Designing an antibody against a UPF0033 domain

A tryptophan in a helix marked the site studied here, on a UPF0033 domain-containing protein from Chloroflexota. The binder was an antibody Fv. All structures and outcomes were computed, so "tighter" and "looser" describe predictions rather than measurements.

Target: MSPSPEPPIGETFASSLEICYEVLLYLSSRLARLKDGEALEYLSGDPSAEAKISAWCDARGYHLRACEPLPDGRWRFVIQKG

Starting Fv: VH: QVQLVQSGAEVKKPGSSVKVSCKASGYTLSKHATHWVRQAPGQGLEWIGYIIPIVDDIEYNQKFKDKATITADESTNTAYMELSSLRSEDTAVYYCARLGLYDAYWGQGTLVTVSS VL: DIQMTQSPSTLSASVGDRVTITCSASSSVSYVHWYQQKPGKAPKLLIYTTSNLQSGVPARFSGSGSGTEFTLTISSLQPDDFATYYCHQFGYIPTTFGQGTKVEVK

Here is the predicted structure of the unmutated complex.
Amino acid sequence: MSPSPEPPIGETFASSLEICYEVLLYLSSRLARLKDGEALEYLSGDPSAEAKISAWCDARGYHLRACEPLPDGRWRFVIQKG
Amino acid sequence: QVQLVQSGAEVKKPGSSVKVSCKASGYTLSKHATHWVRQAPGQGLEWIGYIIPIVDDIEYNQKFKDKATITADESTNTAYMELSSLRSEDTAVYYCARLGLYDAYWGQGTLVTVSS
Amino acid sequence: DIQMTQSPSTLSASVGDRVTITCSASSSVSYVHWYQQKPGKAPKLLIYTTSNLQSGVPARFSGSGSGTEFTLTISSLQPDDFATYYCHQFGYIPTTFGQGTKVEVK
């Protein structure tokens, strides 16, 4: 598959909180408010963020448009509602 | 290789409960969503809910939130679904599945028959 | 909840026929998956995200659509293709399936 350019970022959320049900509920609510075609940028301080967000996006049918480590030790996700 | 193996068929009386197991092999169950789907005889597919153990995320179809309880045991790599207060209309094949944006892996299905 | 309505519910066809199954969503969805199911077997994923063929699925299967209207096409029906087909919207909770389209021998 050819890579696609990133969609426009409608909102950025940064948090050091461990990803749990409450964080996921918050992410869902923010995704729901975005304009069609916009993505949520999530900067996570959770050391297990890659596995957690990948599993959640897969379960919800969200497109994970970017999933990359940052130099400061956080993870960057670009999530687009399906 | 990814495989989901479910517990065997059950015949139950109305008012009782049943717990169906779904053992995963070839991957770590807790790092993925496990979905449950039912299919009544001669009917289509109906989503019940999912569990993602790594984030403690459990979601139910509202139709089933008072009927089904989904759990997982990470130490045995097994997901479970318990159906309570069984009625004859709960007769169906119940599937566990790992469903994703790009792939799907299904258990073989478990027939639950509810009859007096 | 998003209803997925398939048309037709039953389709009689012969080997070699071009088969088209449609799936209509009650509100816009970004994509659908398509499944094939044979009696006594679990569903098998054919097409993911509207138009992408799953590994090992014959090239005679294709999918298209957007918004509320989606289509599965079998370009030249083969004996192995007599089965029930389901569309599935996966981006909104509860995720929902169409009622199914049974493709049977004419």
């Amino acid at each position: 598959m050819s890579p696609s350019p990133e969609p426009p970022i409608g909102e950025t959320f940064a948090s050091s909180l461990e990803i749990c049900y409450e964080v996921l509920l918050y992410l869902s609510s923010r995704l729901a408010r975005l304009k069609d075609g916009e993505a949520l940028e999530y900067l996570s301080g959770d050391p297990s963020a890659e596995a957690k967000i990948s599993a959640w996006c897969d379960a919800r049918g969200y497109h994970l448009r970017a999933c990359e480590p940052l130099p400061d030790g956080r993870w960057r996700f670009v999530i687009q509602k399906g | 290789q990814v495989q989901l193996v479910q517990s065997g068929a059950e015949v139950k009386k109305p008012g009782s409960s049943v717990k169906v197991s779904c053992k995963a092999s070839g991957y770590t169950l807790s790092k993925h969503a496990t979905h449950w789907v039912r299919q009544a005889p001669g009917q289509g597919l109906e989503w019940i809910g999912y569990i993602i153990p790594i984030v403690d995320d459990i979601e139910y179809n509202q139709k089933f939130k008072d009927k089904a309880t989904i759990t997982a045991d990470e130490s045995t790599n097994t997901a479970y679904m318990e159906l309570s207060s069984l009625r004859s209309e709960d007769t169906a094949v119940y599937y566990c599945a790992r469903l994703g944006l790009y792939d799907a892996y299904w258990g073989q299905g478990t027939l639950v028959t509810v009859s007096s | 909840d998003i209803q997925m309505t398939q048309s037709p519910s039953t389709l009689s066809a012969s080997v070699g026929d071009r088969v088209t199954i449609t799936c209509s969503a009650s509100s816009s969805v970004s994509y659908v998956h398509w499944y094939q199911q044979k009696p006594g077997k679990a569903p098998k994923l054919l097409i993911y995200t509207t138009s992408n063929l799953q590994s090992g699925v014959p090239a005679r299967f294709s999918g298209s659509g957007s918004g509320t209207e989606f289509t599965l096409t079998i370009s030249s029906l083969q004996p192995d293709d007599f089965a029930t087909y389901y569309c599935h919207q996966f981006g909104y909770i509860p995720t929902t399936f169409g009622q199914g389209t049974k493709v049977e021998v004419k």

Heavy- and light-chain residues carry the prefixes H: and L:, and target residues carry none. Numbering is sequential along each chain. Each step mutated the running best, initially the starting Fv.

Step 1. With H:Ile54→Leu + H:Leu101→Asn, predicted affinity climbed. In CDR-H3, H:Asn101 kept leucine's contacts with Asp58, Gly61 and His63 and added a hydrogen bond to the Tyr62 backbone, suggesting that this target loop suited a polar partner. H:Leu54 packed on Ala51 and Lys52 as isoleucine had. Both mutations were carried forward.

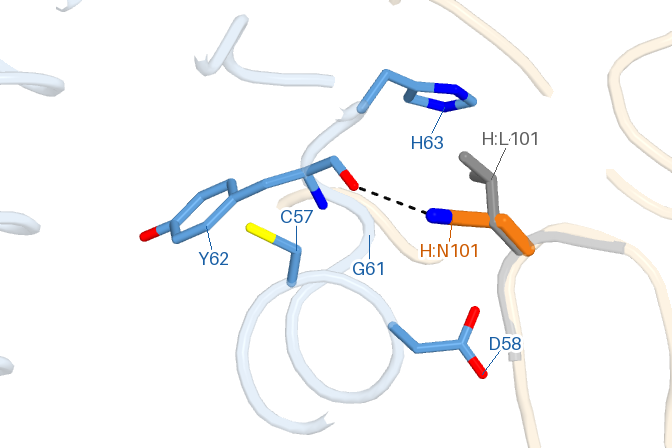
H:Leu101→Asn, with the old side chain gray, the new one orange, and target residues including Asp58, Tyr62 and His63 blue. Throughout, dashed lines are the polar contacts of just the one model drawn; only those that persist from model to model count as bonds in the text.

Step 2. H:Tyr50→Asn + L:Val29→Ile, compared with the running best, produced much looser predicted binding. The CDR-H2 tyrosine had lain against Ala59 and Arg60, whereas the shorter asparagine only grazed Ala59. Either residue at L:29 hardly reached the target, so losing the ring was the likelier cause.

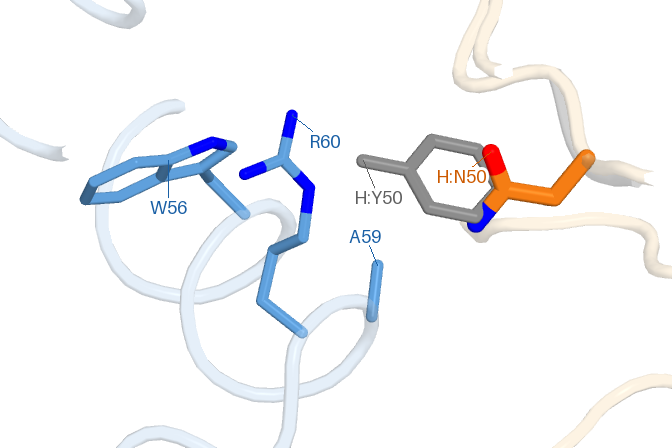
H:Tyr50→Asn beside Trp56, Ala59 and Arg60.

Step 3. L:Ser30→Gln + L:Phe90→Gln + L:Gly91→Leu + L:Ile93→Gln was a predicted winner. In CDR-L3, L:Leu91 packed on Tyr62 and Lys81, which glycine had no side chain to cover, and L:Gln90 traded aromatic packing for a hydrogen bond to the Asp58 backbone. L:Gln30 bonded to Asp36 instead of Gly82, while L:Gln93 stayed against Arg60. All four were kept, their separate contributions unknown.

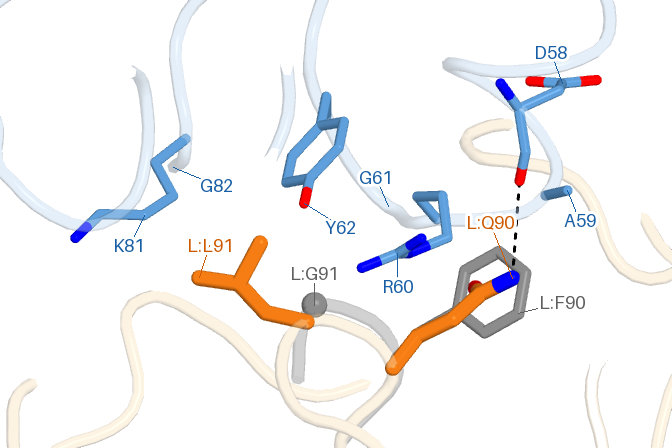
L:Phe90→Gln and L:Gly91→Leu near Asp58, Gly61, Tyr62 and Lys81.

Step 4. The modelled grip of the H:Leu54→Tyr + H:Val55→Trp + L:Tyr31→Lys + L:Leu91→Met variant loosened sharply. No reliable complex emerged, so its contacts were unknown. Two large aromatics may have crowded Leu24, Ala51 and Lys52, where smaller aliphatic residues had fitted.

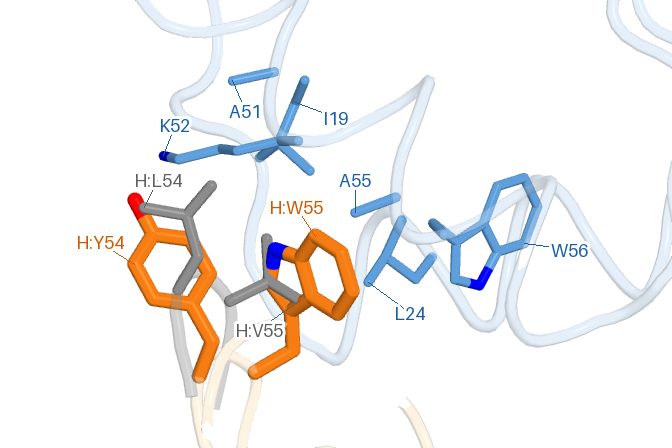
H:Val55→Trp and H:Leu54→Tyr near Leu24, Ala51, Lys52 and Trp56.

Step 5. With H:Gly100→Gln + H:Asn101→Leu + H:Tyr102→Trp + L:Tyr92→Phe, expected affinity fell steeply. The model could not place this Fv with confidence. Leucine lacked the amide that could bond to Tyr62, but the starting Fv had accommodated it, so added bulk at H:100 and H:102, beside Asp58 and His63, was also suspect.

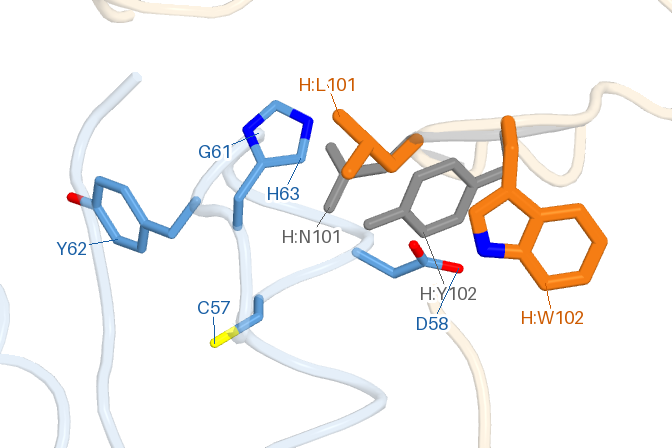
H:Asn101→Leu and H:Tyr102→Trp, overlaid on the earlier pose near Asp58, Tyr62 and His63.

Step 6. H:Leu54→Gly + H:Val55→Ile + L:Tyr31→Arg + L:Leu91→Gln produced far looser computed binding. Glycine gave up the packing on Ala51 and Lys52, and L:Gln91 exchanged leucine's packing for a hydrogen bond to the Lys81 backbone. L:Arg31 still bonded to Gly61 but left His63 and Gly82, while H:Ile55 kept valine's contacts. The hydrogen bonds apparently could not offset the lost packing.

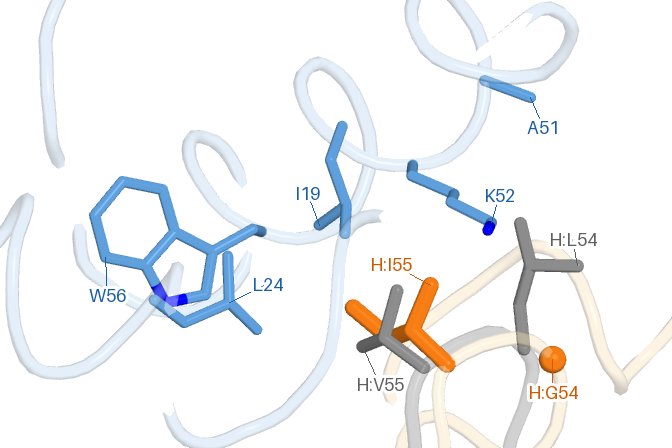
H:Val55→Ile and H:Leu54→Gly near Leu24, Ala51 and Lys52.

Step 7. H:Asp57→Ile + H:Ile58→Leu + H:Leu99→Ser + L:Tyr31→Val was predicted to lose by a wide margin. H:Ile57 met Tyr21 and Leu24 as aspartate had, and H:58 and H:99 remained peripheral. The clearest change was in CDR-L1, where valine, short and nonpolar, lost the tyrosine's packing and its bond to the Gly61 backbone.

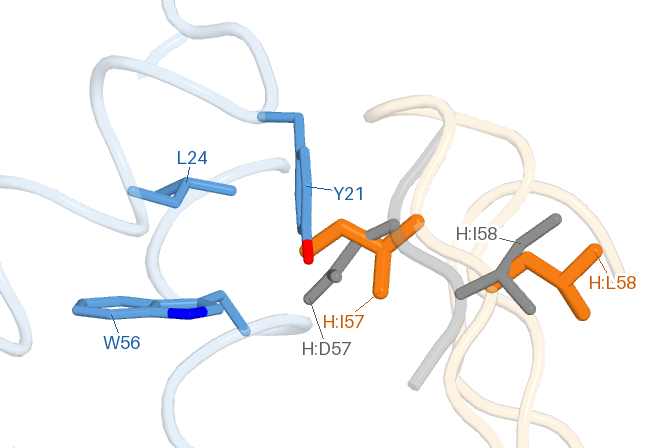
H:Asp57→Ile and H:Ile58→Leu with Tyr21, Leu24 and Trp56.

Step 8. The predicted grip of the H:Tyr50→Phe + L:Tyr31→Asp variant weakened greatly. Phenylalanine preserved the packing on Ala59 and Arg60, but aspartate lost the Gly61 bond and merely brushed His63. A carboxylate cannot normally donate a hydrogen bond to a backbone carbonyl, which may explain the result, although the missing H:50 hydroxyl could also have mattered.

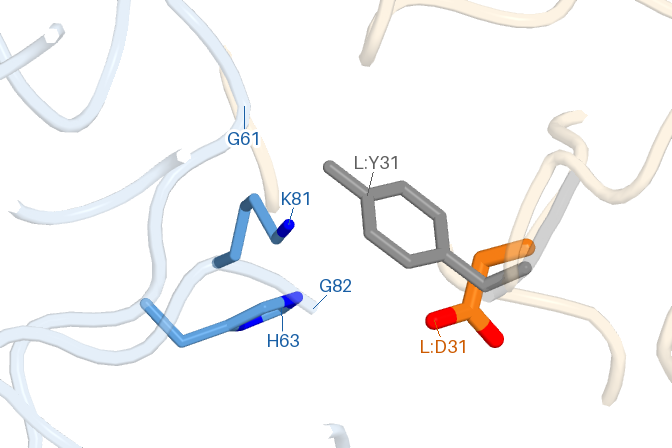
L:Tyr31→Asp near Gly61, His63 and Gly82.

Step 9. With H:Val55→Leu + L:Gln30→Ser, predicted affinity was essentially preserved. Leucine extended valine's packing on Leu24 and Lys52 to Trp56, while serine stayed against Gly82 but lost the Asp36 bond. Either both changes were minor or they cancelled, and the running best stood.

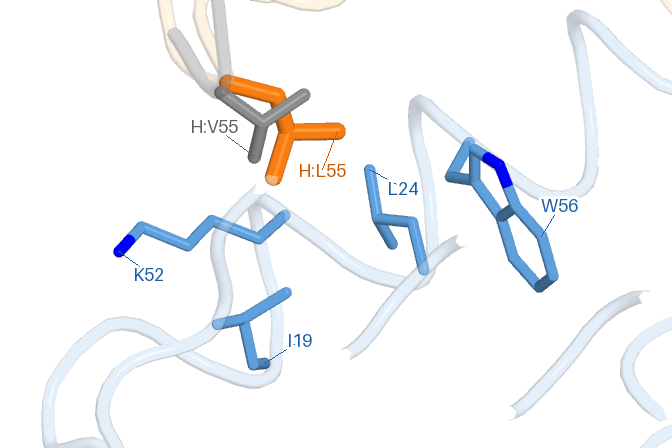
H:Val55→Leu beside Leu24, Lys52 and Trp56.

Step 10. H:Leu54→Ile + H:Leu99→Gln + H:Asn101→Thr + L:Tyr31→His produced tighter predicted binding. H:Thr101 retained the bonds to Asp58 and Tyr62 and added one to the Cys57 backbone, its compact hydroxyl-bearing side chain apparently suiting the helix end. L:His31 kept the Gly61 bond with less packing, H:Ile54 packed only on Lys52, and H:Gln99 remained marginal. Elsewhere, H:Tyr50 and H:Glu59 formed polar contacts with Arg60, as H:Tyr102 did with His63. All four mutations entered the running best.

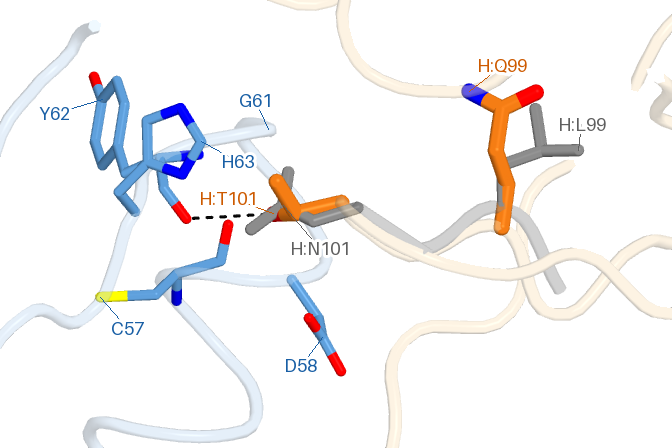
H:Asn101→Thr and H:Leu99→Gln near Cys57, Asp58 and Tyr62.

Step 11. H:Val55→Ile + H:Asp56→Ile + H:Asp57→Tyr + H:Thr101→Ile was a heavy loser in the prediction. No dependable binding arrangement was found. Isoleucine shared threonine's branching but lacked its hydroxyl, plausibly forfeiting the bonds to Cys57 and Tyr62, though the three CDR-H2 mutations could equally have contributed.

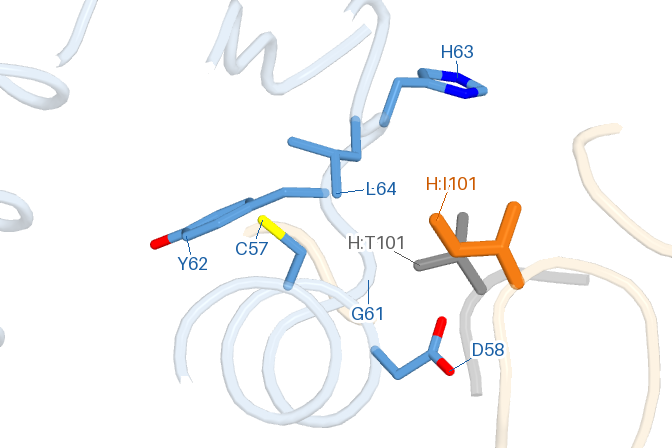
H:Thr101→Ile, overlaid on the earlier pose near Cys57, Asp58 and Tyr62.

Step 12. The computed grip of the H:Tyr50→Trp + L:Leu91→Tyr variant loosened markedly. Tryptophan covered Ala59 and Arg60 without tyrosine's hydrogen bond, and nearby H:Ile52 lost Ala55 and Trp56. L:Tyr91 kept Gly61 but left Tyr62 and Lys81. The larger rings seemed to disturb the fit.

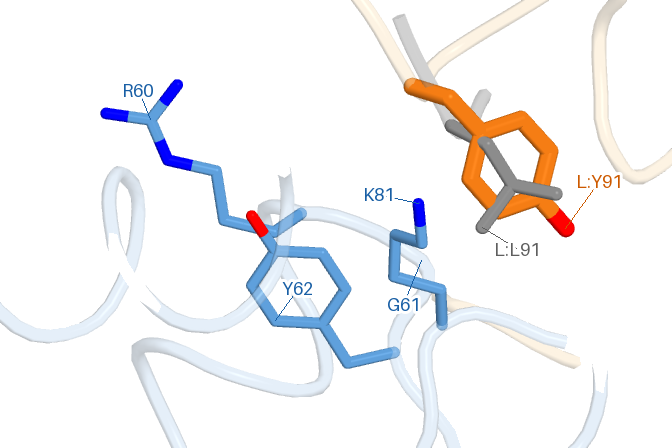
L:Leu91→Tyr near Gly61, Tyr62 and Lys81.

Step 13. With H:Thr101→Pro + H:Tyr102→Leu + L:His31→Val + L:Gln90→Asn, modelled affinity dropped sharply. The Fv's placement was too uncertain to read contacts. All four original residues had hydrogen-bonded to the stretch from Cys57 to His63; three replacements were nonpolar and the fourth was shorter, so that network probably suffered.

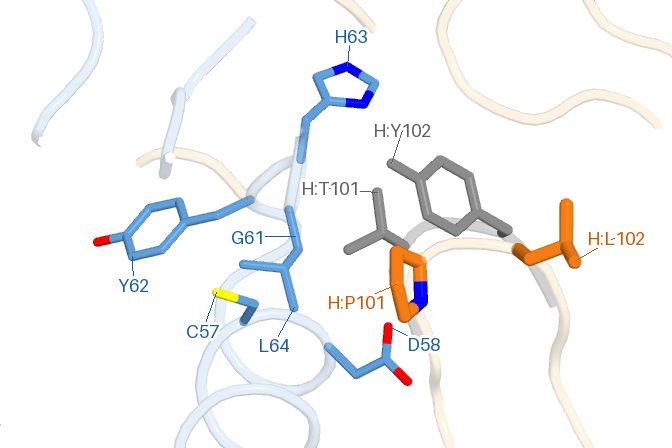
H:Thr101→Pro and H:Tyr102→Leu, overlaid on the earlier pose near Asp58, Tyr62 and His63.

Step 14. H:Lys31→His + H:Ile54→Phe + H:Gly100→Ser + H:Thr101→Ser produced looser predicted binding. H:Phe54 added packing on Ala51 and Ala55, H:Ser100 settled against Asp58, and H:His31 stayed marginal. Yet H:Ser101 lost threonine's hydrogen bonds, and H:Tyr102 left His63. A hydroxyl alone seemed insufficient: threonine's methyl or the neighbouring glycine may have helped position it.

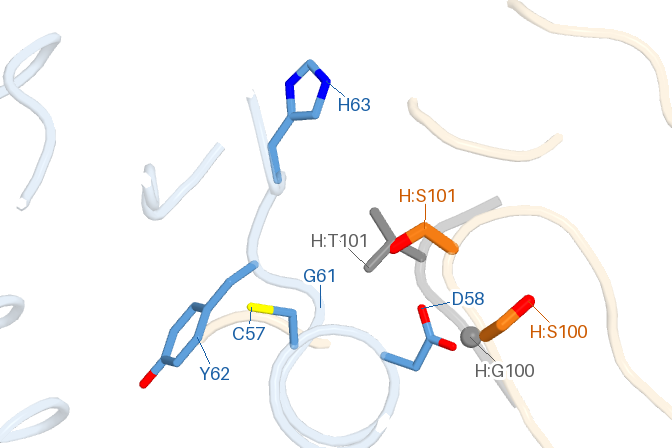
H:Thr101→Ser and H:Gly100→Ser near Cys57, Asp58, Tyr62 and His63.

Step 15. H:Thr101→Pro + L:Leu91→Met was predicted to be a substantial loser. Proline, having neither a hydroxyl nor a backbone NH, rested on Asp58 without any of threonine's hydrogen bonds. Methionine retained only Lys81 among leucine's partners, and L:His31 lost its Gly61 bond. Both chains thus appeared to hold the target loop less well.

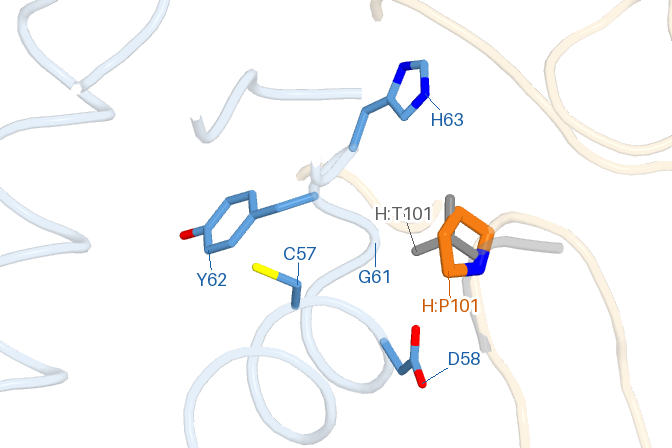
H:Thr101→Pro near Cys57, Asp58 and Tyr62.

Step 16. The expected grip of the H:Ile52→Leu + H:Asp57→Glu + H:Thr101→Ala + L:Leu91→Asn variant loosened considerably. H:Glu57 gained a hydrogen bond to Trp56 and a salt bridge with Arg60. However, H:Ala101 kept the backbone bond to Asp58 without those to Cys57 and Tyr62, H:Leu52 left Ala59, and L:Asn91 hardly met the target. These losses apparently outweighed the gains.

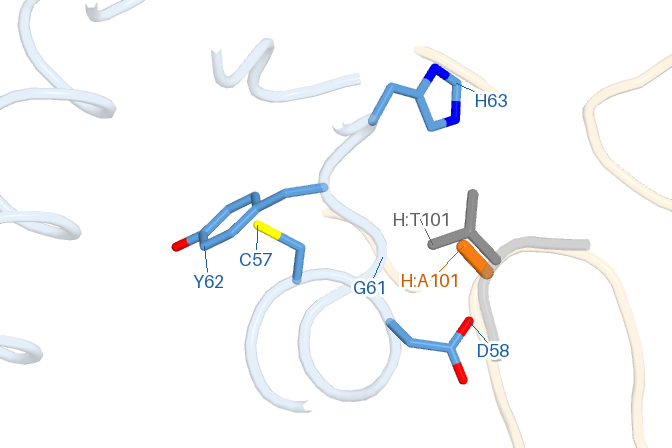
H:Thr101→Ala near Cys57, Asp58, Gly61 and Tyr62.

The design from step 10 was the overall best, with a confidently modelled interface and much tighter predicted binding than the start. It carried H:Gln99, H:Thr101, L:Gln30, L:His31, L:Gln90, L:Leu91 and L:Gln93, with H:54 restored to isoleucine.

Final Fv: VH: QVQLVQSGAEVKKPGSSVKVSCKASGYTLSKHATHWVRQAPGQGLEWIGYIIPIVDDIEYNQKFKDKATITADESTNTAYMELSSLRSEDTAVYYCARQGTYDAYWGQGTLVTVSS VL: DIQMTQSPSTLSASVGDRVTITCSASSSVQHVHWYQQKPGKAPKLLIYTTSNLQSGVPARFSGSGSGTEFTLTISSLQPDDFATYYCHQQLYQPTTFGQGTKVEVK

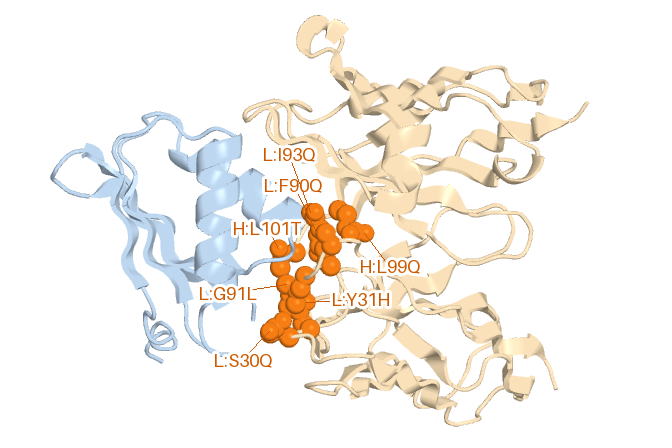
The final complex, with the target pale blue, the binder pale orange and side chains differing from the start as orange spheres.

The predictions favored hydrogen-bonding partners for the target backbone from Cys57 to Tyr62: threonine at H:101, glutamine at L:90, and histidine or tyrosine at L:31. Around these, they favored leucine at L:91 against Tyr62 and Lys81, tyrosine at H:102 against His63, and tyrosine at H:50 over Ala59 and Arg60, with H:Glu59 supplying a salt bridge. The helical face from Lys52 to Ala59 suited medium aliphatic side chains at H:52, H:54 and H:55.

The predictions disfavored variants that replaced H:Tyr50 or L:Leu91, put valine or a charged residue at L:31, placed aromatics at H:54 or H:55, or exchanged H:Thr101 for serine or a nonpolar residue. Because mutations always came in groups, these preferences were inferences, best supported where the same contacts were repeatedly lost.